# Mutating a nanobody against an Actinomycetes protein

The starting design was a 122-residue nanobody set against an unannotated protein, or possibly one domain of it, from an Actinomycetes bacterium.

Target: MEPLRWALMEASSLNIHQVSFTSSLANTAIDAAERELHVRYGPFAELPGLEASTFEPPTGVFLVATNSLGVVGGVGVRGITPHIGEVKRLWVHDEARRQGVASSLMSAVEEASCDLGFSMLVLETGPLQPEAVSLYHSLGFDQVDELPVSVSTHHEAIRFTKQIRA

Starting nanobody: QVQLVESGGGSAQPGGSLRLSCAVSGSISDVIVMGWFRQAPGKQRELVARIKARSGGTNYADSVKGRFTISRDNGWNTVYLQSNSLKPEDSAVYYCNVMELGSFIGDVFDYWGQGTQVTVSS

This is the structural model for those sequences.
Amino acid sequence: MEPLRWALMEASSLNIHQVSFTSSLANTAIDAAERELHVRYGPFAELPGLEASTFEPPTGVFLVATNSLGVVGGVGVRGITPHIGEVKRLWVHDEARRQGVASSLMSAVEEASCDLGFSMLVLETGPLQPEAVSLYHSLGFDQVDELPVSVSTHHEAIRFTKQIRA
Amino acid sequence: QVQLVESGGGSAQPGGSLRLSCAVSGSISDVIVMGWFRQAPGKQRELVARIKARSGGTNYADSVKGRFTISRDNGWNTVYLQSNSLKPEDSAVYYCNVMELGSFIGDVFDYWGQGTQVTVSS
Repeated sequence: MEPLRWALMEASSLNIHQVSFTSSLANTAIDAAERELHVRYGPFAELPGLEASTFEPPTGVFLVATNSLGVVGGVGVRGITPHIGEVKRLWVHDEARRQGVASSLMSAVEEASCDLGFSMLVLETGPLQPEAVSLYHSLGFDQVDELPVSVSTHHEAIRFTKQIRA
Repeated sequence: QVQLVESGGGSAQPGGSLRLSCAVSGSISDVIVMGWFRQAPGKQRELVARIKARSGGTNYADSVKGRFTISRDNGWNTVYLQSNSLKPEDSAVYYCNVMELGSFIGDVFDYWGQGTQVTVSS
């Protein structure tokens, strides 16, 4: 795909797909996310390897967002306990930002997480991501000092939880 | 809390060897890269060696290629730097670094150790 200006793209038919983490659609999203990670942190930064089952029912889920121009985002949830899921791998194509893609992905993954039986979602984000912080607040996440489960802890991380309908 | 603790520093003669270790404690789940950096007095911190978490690929500063080897254990609880054929210009404080991916792919968290001194006599 040519490096086009995504700023001219309007939010039109955005589709959210629940997919196997090993599907071709998921691989397209993961590859695009890795390229953007390389842009930000250099070509040495690789996404961590995970077992495919991490983002598969019944203990997880993976979603991909597409529009008329292709894959524009993704998100997964992995189970930390039978009732608590962690949001991971949230990504929105740089040129598709500010078009409601992240909000749509988060709403969809919350619904899918409820269907899997999770009653709480948790996540961490960096202090230099003000749009992500604003998004999580607008989606009803509560900022907390510590998560109720043992996940990675960084002294600068901003931590969020949300009770969701089971 | 995640803590990185370096050990194995000290004094060496030119041509000598030291093996640095970095113990990682606490819960850390999405490691991208582990590495070693160094800082000599009056200089900026510089990369020495890195190892990719997934593929195991390594990257070395030109000044240490062929002399230093980075490695890690299978559980990412310890990362090592075997420093051979030491030169006076290798004298510095050596810092362990771990990069971890946050929930958003654009978020990377850096963890740093307190540093261990390496001094190679001139």

All structures here are models, and each verdict on binding is a prediction from the modelled interface, not a measurement. Numbering runs sequentially along each chain, without an antibody scheme.

The nanobody's CDR3 made backbone hydrogen bonds with the target's Arg89, Leu90 and Glu124. In CDR1, Asp30 formed salt bridges with the target's Arg78, Lys88 and Arg89, while CDR2 lay against the target loop from Phe44 to Gly49. Each trial mutated the nanobody and was compared with the reference, the best design up to that point.

## Trial 1: Ile105→Val

Ile105→Val in CDR3 was predicted to be neutral. The shorter side chain lost the target's Leu37 but still met Ala33, Leu47, Arg89 and Trp91, apparently enough for this largely hydrophobic site.

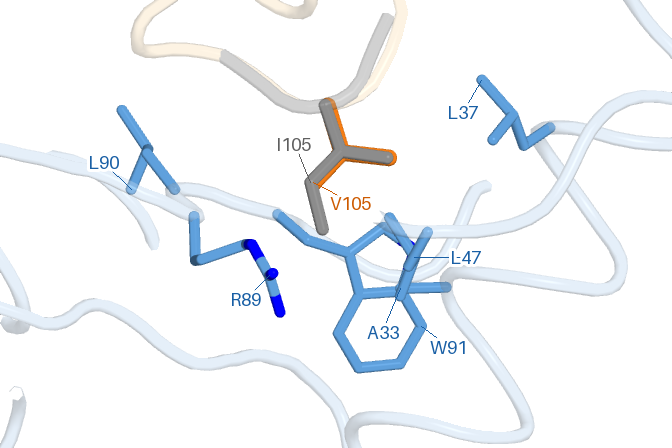
Ile105→Val near the target's Leu37 and Trp91, with the old side chain gray, the new one orange and target residues blue. Here and below, any dashes link polar atoms that lie close in one sampled model; only those that persist from model to model count as bonds in the text.

## Trial 2: Phe109→Leu

Phe109→Leu in CDR3 ranked level with the reference. Phenylalanine had rested against the target's Thr125, Gly126, His154 and Ala157, whereas leucine reached only His154. The full ring seemed dispensable.

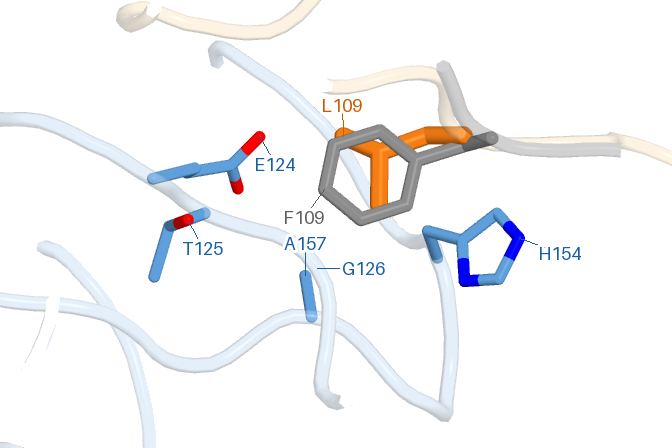
Phe109→Leu beside the target's Thr125, His154 and Ala157.

## Trial 3: Ser27→Thr

Ser27→Thr left predicted affinity about the same. Both small CDR1 residues only grazed the target around Val151 and Ser152, giving an extra methyl little to do.

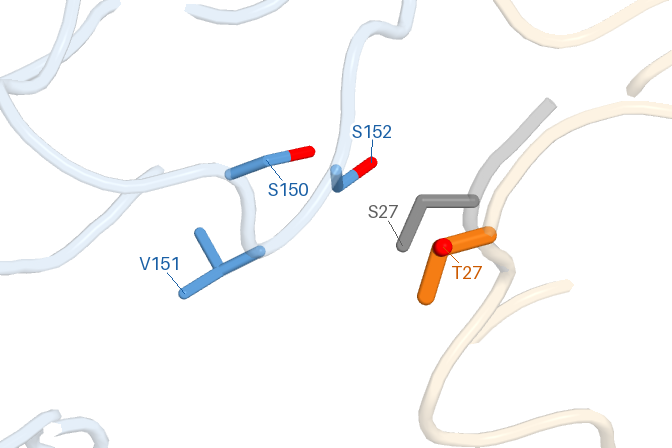
Ser27→Thr near the target's Ser150, Val151 and Ser152.

## Trial 4: Ser29→Leu/Gly106→Trp/Asp110→Thr

Ser29→Leu/Gly106→Trp/Asp110→Thr made no real difference in silico. In CDR1, Leu29 traded a hydrogen bond to the target's Arg78 for packing. In CDR3, Trp106 added contact with the target's Arg40, and positions 106 and 110 kept their backbone bonds to its Tyr41 and His154, which need no particular side chain.

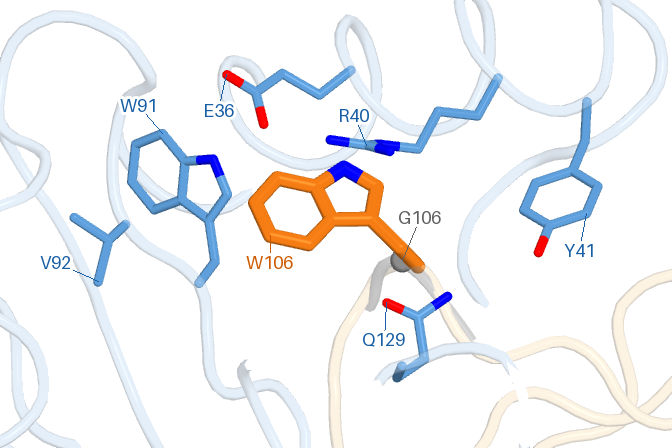
Gly106→Trp beside the target's Arg40 and Tyr41.

## Trial 5: Lys52→Arg/Gly57→Ser/Phe104→Val

Lys52→Arg/Gly57→Ser/Phe104→Val scored on a par with the reference. In CDR2, Arg52 added hydrogen bonds to the target backbone at Pro43 and Phe44, while position 57 stayed peripheral. In CDR3, valine touched the target's Leu90 as phenylalanine had.

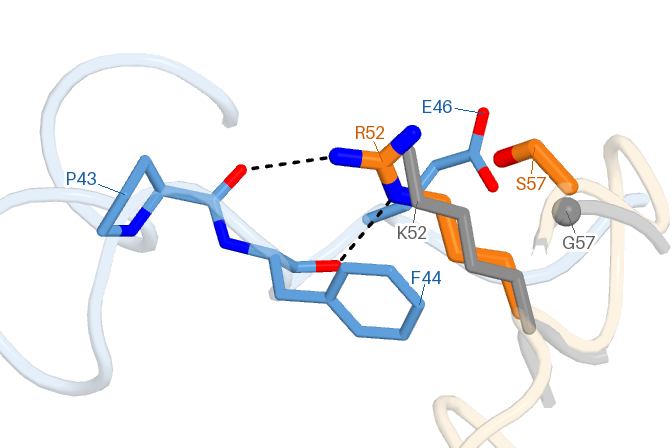
Lys52→Arg and Gly57→Ser near the target's Pro43, Phe44 and Glu46.

## Trial 6: Phe104→Glu

With Phe104→Glu, predicted affinity was higher, and the variant became the reference. Glutamate kept the contact with the target's Leu90, reached Ala132 and Tyr136, and hydrogen-bonded to Thr125 and Tyr136. Its carboxylate probably satisfied hydroxyl groups that neither phenylalanine nor valine could.

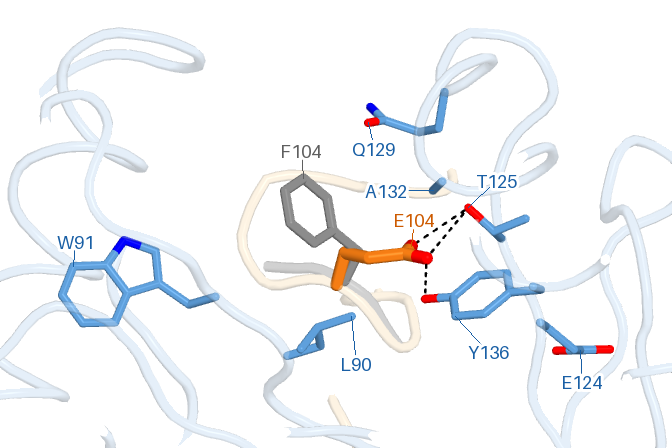
Phe104→Glu among the target's Leu90, Thr125, Ala132 and Tyr136.

## Trial 7: Leu101→Arg/Glu104→Tyr/Val108→Phe

Leu101→Arg/Glu104→Tyr/Val108→Phe ranked far worse, and the complex could not be modelled reliably. These CDR3 mutations put a positive charge near the target's Lys88 and Arg89, removed the carboxylate at 104, and enlarged a residue lying against the target's Tyr41. Any of them could have been responsible.

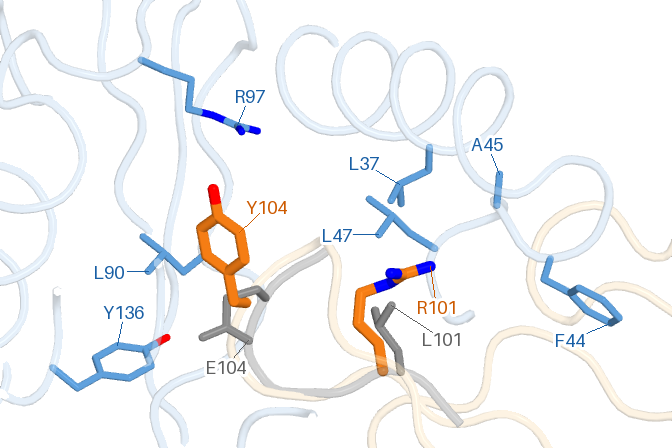
Glu104→Tyr and Leu101→Arg with the target's Leu47, Leu90 and Tyr136.

## Trial 8: Ser103→Glu/Phe109→Asp/Asp110→Leu

Ser103→Glu/Phe109→Asp/Asp110→Leu scored far below the reference, with no dependable binding mode. Ser103 had hydrogen-bonded to the target backbone at Val87 and Glu124, where glutamate may not fit. Aspartate also replaced a hydrophobic ring, while position 110 had bonded only through its backbone. This trial could not separate the effects.

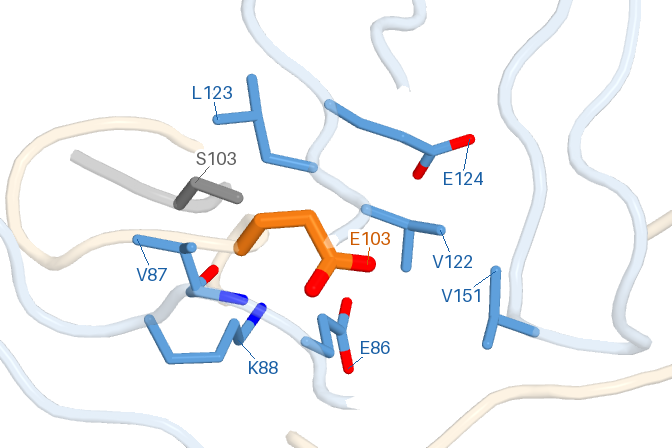
Ser103→Glu, laid onto the earlier design's pose, near the target's Val87 and Glu124.

## Trial 9: Val33→Ile/Lys52→Arg/Gly106→Asn

Val33→Ile/Lys52→Arg/Gly106→Asn was neutral by prediction. Ile33 in CDR1 still touched the target's Phe44, and Arg52 gained a bond to that residue's backbone. Asn106 kept the backbone bond to the target's Tyr41 but lost one to Arg40, so small gains and losses may have cancelled.

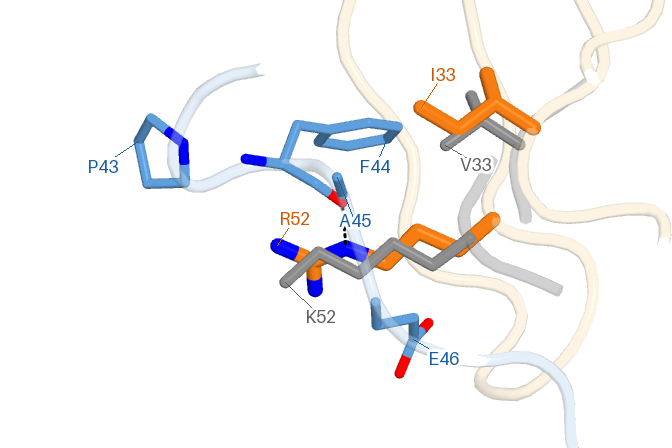
Lys52→Arg and Val33→Ile beside the target's Phe44 and Glu46.

## Trial 10: Tyr111→Trp

Tyr111→Trp ranked neither better nor worse. The larger CDR3 ring extended from the target's His154 to Thr153, but the binder's Glu100 now sat near the target's Glu124, a possible offsetting repulsion.

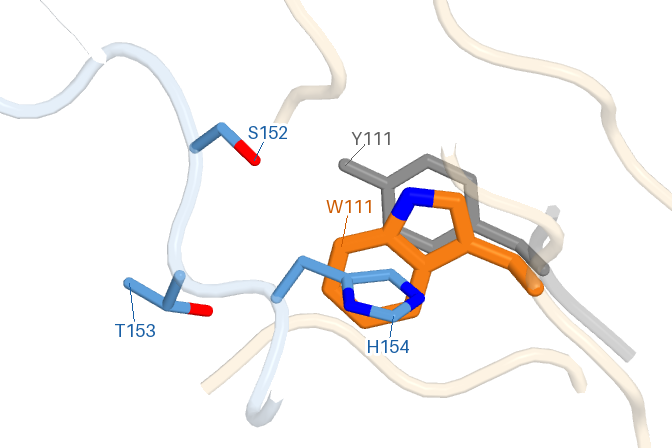
Tyr111→Trp against the target's Thr153 and His154.

## Trial 11: Ser27→Lys/Leu101→Glu/Asp107→Val

Ser27→Lys/Leu101→Glu/Asp107→Val outperformed the reference in silico and replaced it. Where leucine had leaned on the target's Arg89, Glu101 formed salt bridges with Lys88 and Arg89, although the binder's Asp30 lost its own to Arg89. Val107 gave up hydrogen bonds but stayed against the target's Thr125 and Gln129, and Lys27 lost a backbone bond to its Ser152. Charge pairing is a plausible explanation, though no mutation was tested alone.

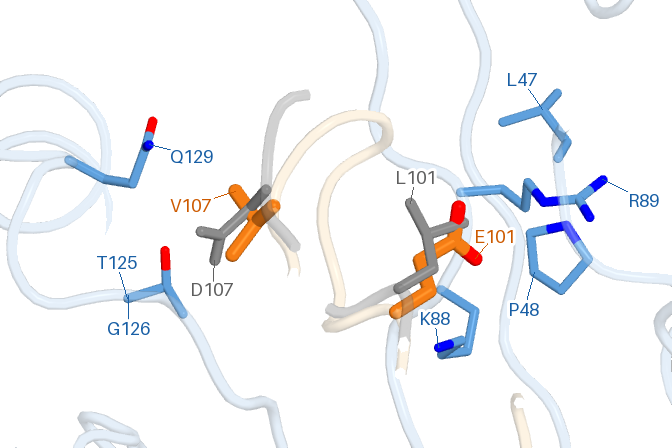
Leu101→Glu and Asp107→Val with the target's Lys88, Arg89, Thr125 and Gln129.

## Trial 12: Phe109→Asp

Phe109→Asp alone was predicted to be strongly deleterious, leaving the nanobody without a credible placement. Since leucine had been tolerated, the likely problem was a short, charged side chain on the patch formed by the target's Thr125, Gly126, His154 and Ala157. This mutation may suffice to explain trial 8.

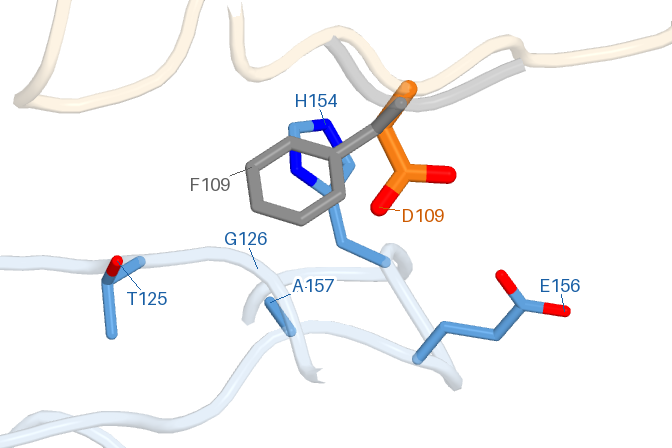
Phe109→Asp near the target's Thr125, His154, Glu156 and Ala157.

## Trial 13: Ser29→Ile/Ser103→Thr/Val107→Phe

Predicted affinity was lower for Ser29→Ile/Ser103→Thr/Val107→Phe. Ile29 gained packing with the target's Val151, and Phe107 with its Gly126. However, Thr103 lost serine's hydrogen bond to the target's Val87 backbone, and Glu101 lost its salt bridge to the target's Lys88. The added bulk may have disturbed these polar contacts.

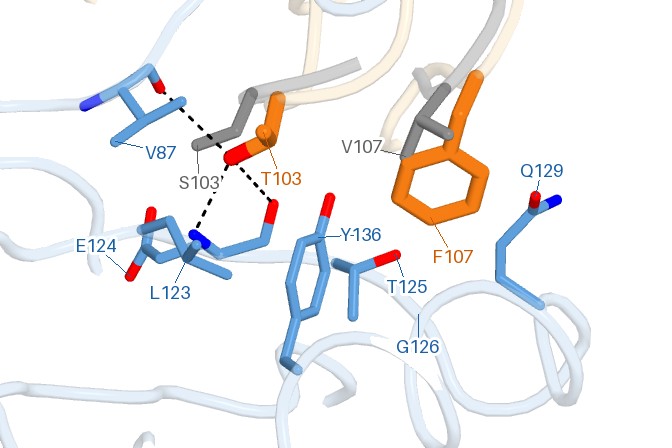
Ser103→Thr and Val107→Phe near the target's Val87, Glu124 and Gln129.

## Trial 14: Asp30→Ser/Lys52→Asp/Val107→Leu

Asp30→Ser/Lys52→Asp/Val107→Leu underperformed badly in silico. Ser30 made hydrogen bonds in place of salt bridges to the target's Arg78 and Lys88, and Leu107 swapped the target's Gln129 for Gly126. Asp52 left the target's Phe44 and Glu46, perhaps repelled by the latter, and the binder's Val33 and Arg50 lost Phe44 too.

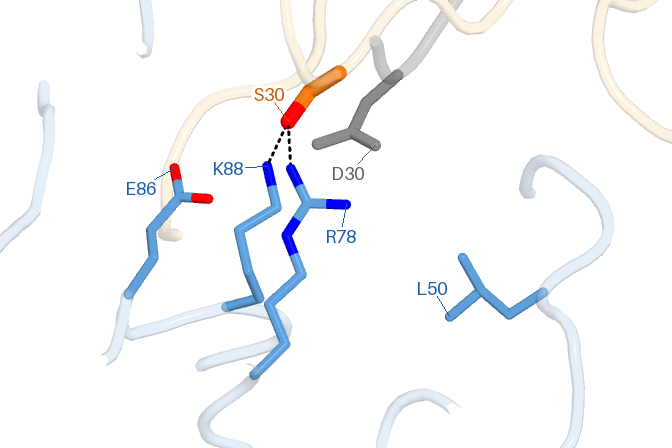
Asp30→Ser beside the target's Arg78, Glu86 and Lys88.

## Trial 15: Ile32→Ser/Lys52→Asp/Phe109→Tyr

Ile32→Ser/Lys52→Asp/Phe109→Tyr fell far below the reference in predicted affinity. Ser32 in CDR1 only brushed the target's Pro48, which isoleucine had contacted firmly. Tyr109 stayed against the target's His154 and Ala157 and bonded to its Thr125 backbone. Asp52 again abandoned the target's Phe44 and Glu46, this time bonding to Gly49, making it a shared but unproven suspect in both trials.

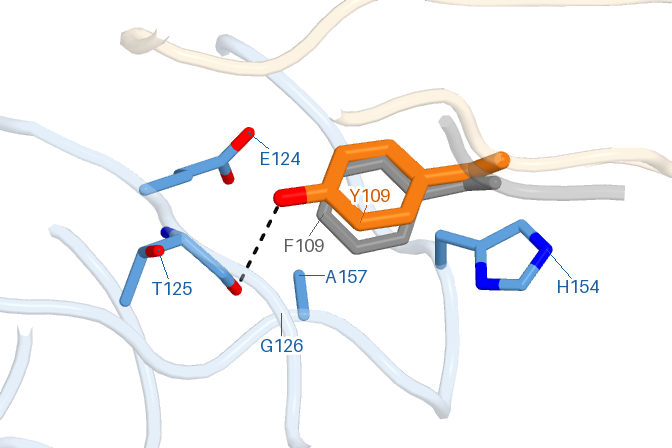
Phe109→Tyr near the target's Thr125, His154 and Ala157.

## Trial 16: Lys27→Ser/Glu100→Asp/Ser103→Gly

Lys27→Ser/Glu100→Asp/Ser103→Gly ranked much worse. Position 27 remained marginal, but in CDR3 the shorter Asp100 lost a hydrogen bond to the target's Ser152. Gly103 kept the backbone pairing without serine's side-chain bonds to the target's Val87 and Glu124. Those losses, and glycine's flexibility, may have loosened the loop.

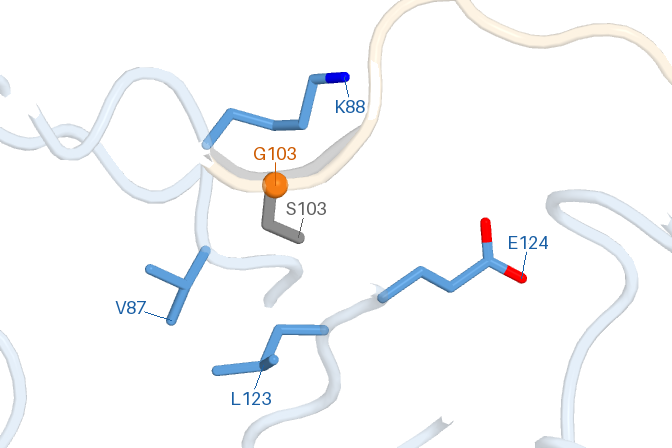
Ser103→Gly beside the target's Val87, Leu123 and Glu124.

## Trial 17: Ile32→Val/Ala53→Ser/Arg54→Ser

Ile32→Val/Ala53→Ser/Arg54→Ser was predicted to be beneficial and became the reference. In CDR2, Ser54 replaced arginine's extensive contacts, including salt bridges to the target's Glu34 and Glu46, with a hydrogen bond to the Gly49 backbone. Ser53 made no lasting contact, and Val32 only skimmed the target's Pro48.

These local losses do not explain the gain. The pose also shifted, bringing the binder's Val31 against the target's Leu50 and Val33 against its Pro48, so smaller side chains may have allowed a better overall fit.

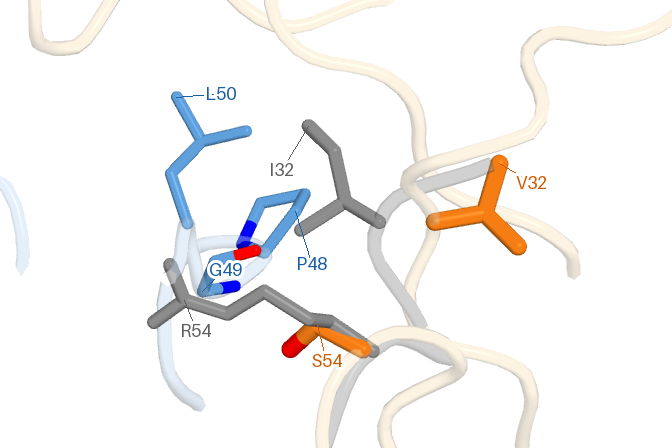
Arg54→Ser and Ile32→Val near the target's Pro48, Gly49 and Leu50, with the old binder laid onto the new pose.

## The final design

The best design carried Ser27→Lys/Ile32→Val/Ala53→Ser/Arg54→Ser/Leu101→Glu/Phe104→Glu/Asp107→Val, from trials 6, 11 and 17. It ranked far better than the start, with a confidently modelled interface. Framework residues also took part, with the binder's Phe37 and Trp112 against the target's Tyr41, and its Leu47 and Ala61 against the target's Phe44.

Final nanobody: QVQLVESGGGSAQPGGSLRLSCAVSGKISDVVVMGWFRQAPGKQRELVARIKSSSGGTNYADSVKGRFTISRDNGWNTVYLQSNSLKPEDSAVYYCNVMEEGSEIGVVFDYWGQGTQVTVSS

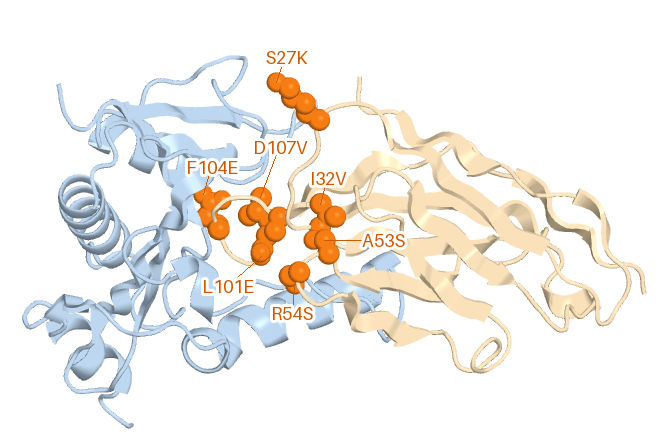
The final complex, with the target pale blue, the binder pale orange and side chains that differ from the start as orange spheres.

## What this target wants

The predictions favor a CDR3 whose backbone pairs with the target's Lys88 to Leu90 and Glu124. Within it, they favor serine at 103, glutamate at 104 to reach the target's Thr125 and Tyr136, and hydrophobic residues at 105 and 109. The preference for Glu104 and the penalty for Asp109 are the clearest lessons, because each was tested alone.

Grouped mutations suggest acidic residues at binder positions 30 and 101, facing the target's Arg78, Lys88 and Arg89, and lysine or arginine at 52, facing its Glu46. They also favor keeping Glu100 and, tentatively, using smaller residues at 32 and 54.

Besides aspartate at 109, the changes to avoid are aspartate at 52 and replacement of Ser103, which appeared only in variants that ranked worse. Extra bulk at 106 or 111 brought no predicted benefit.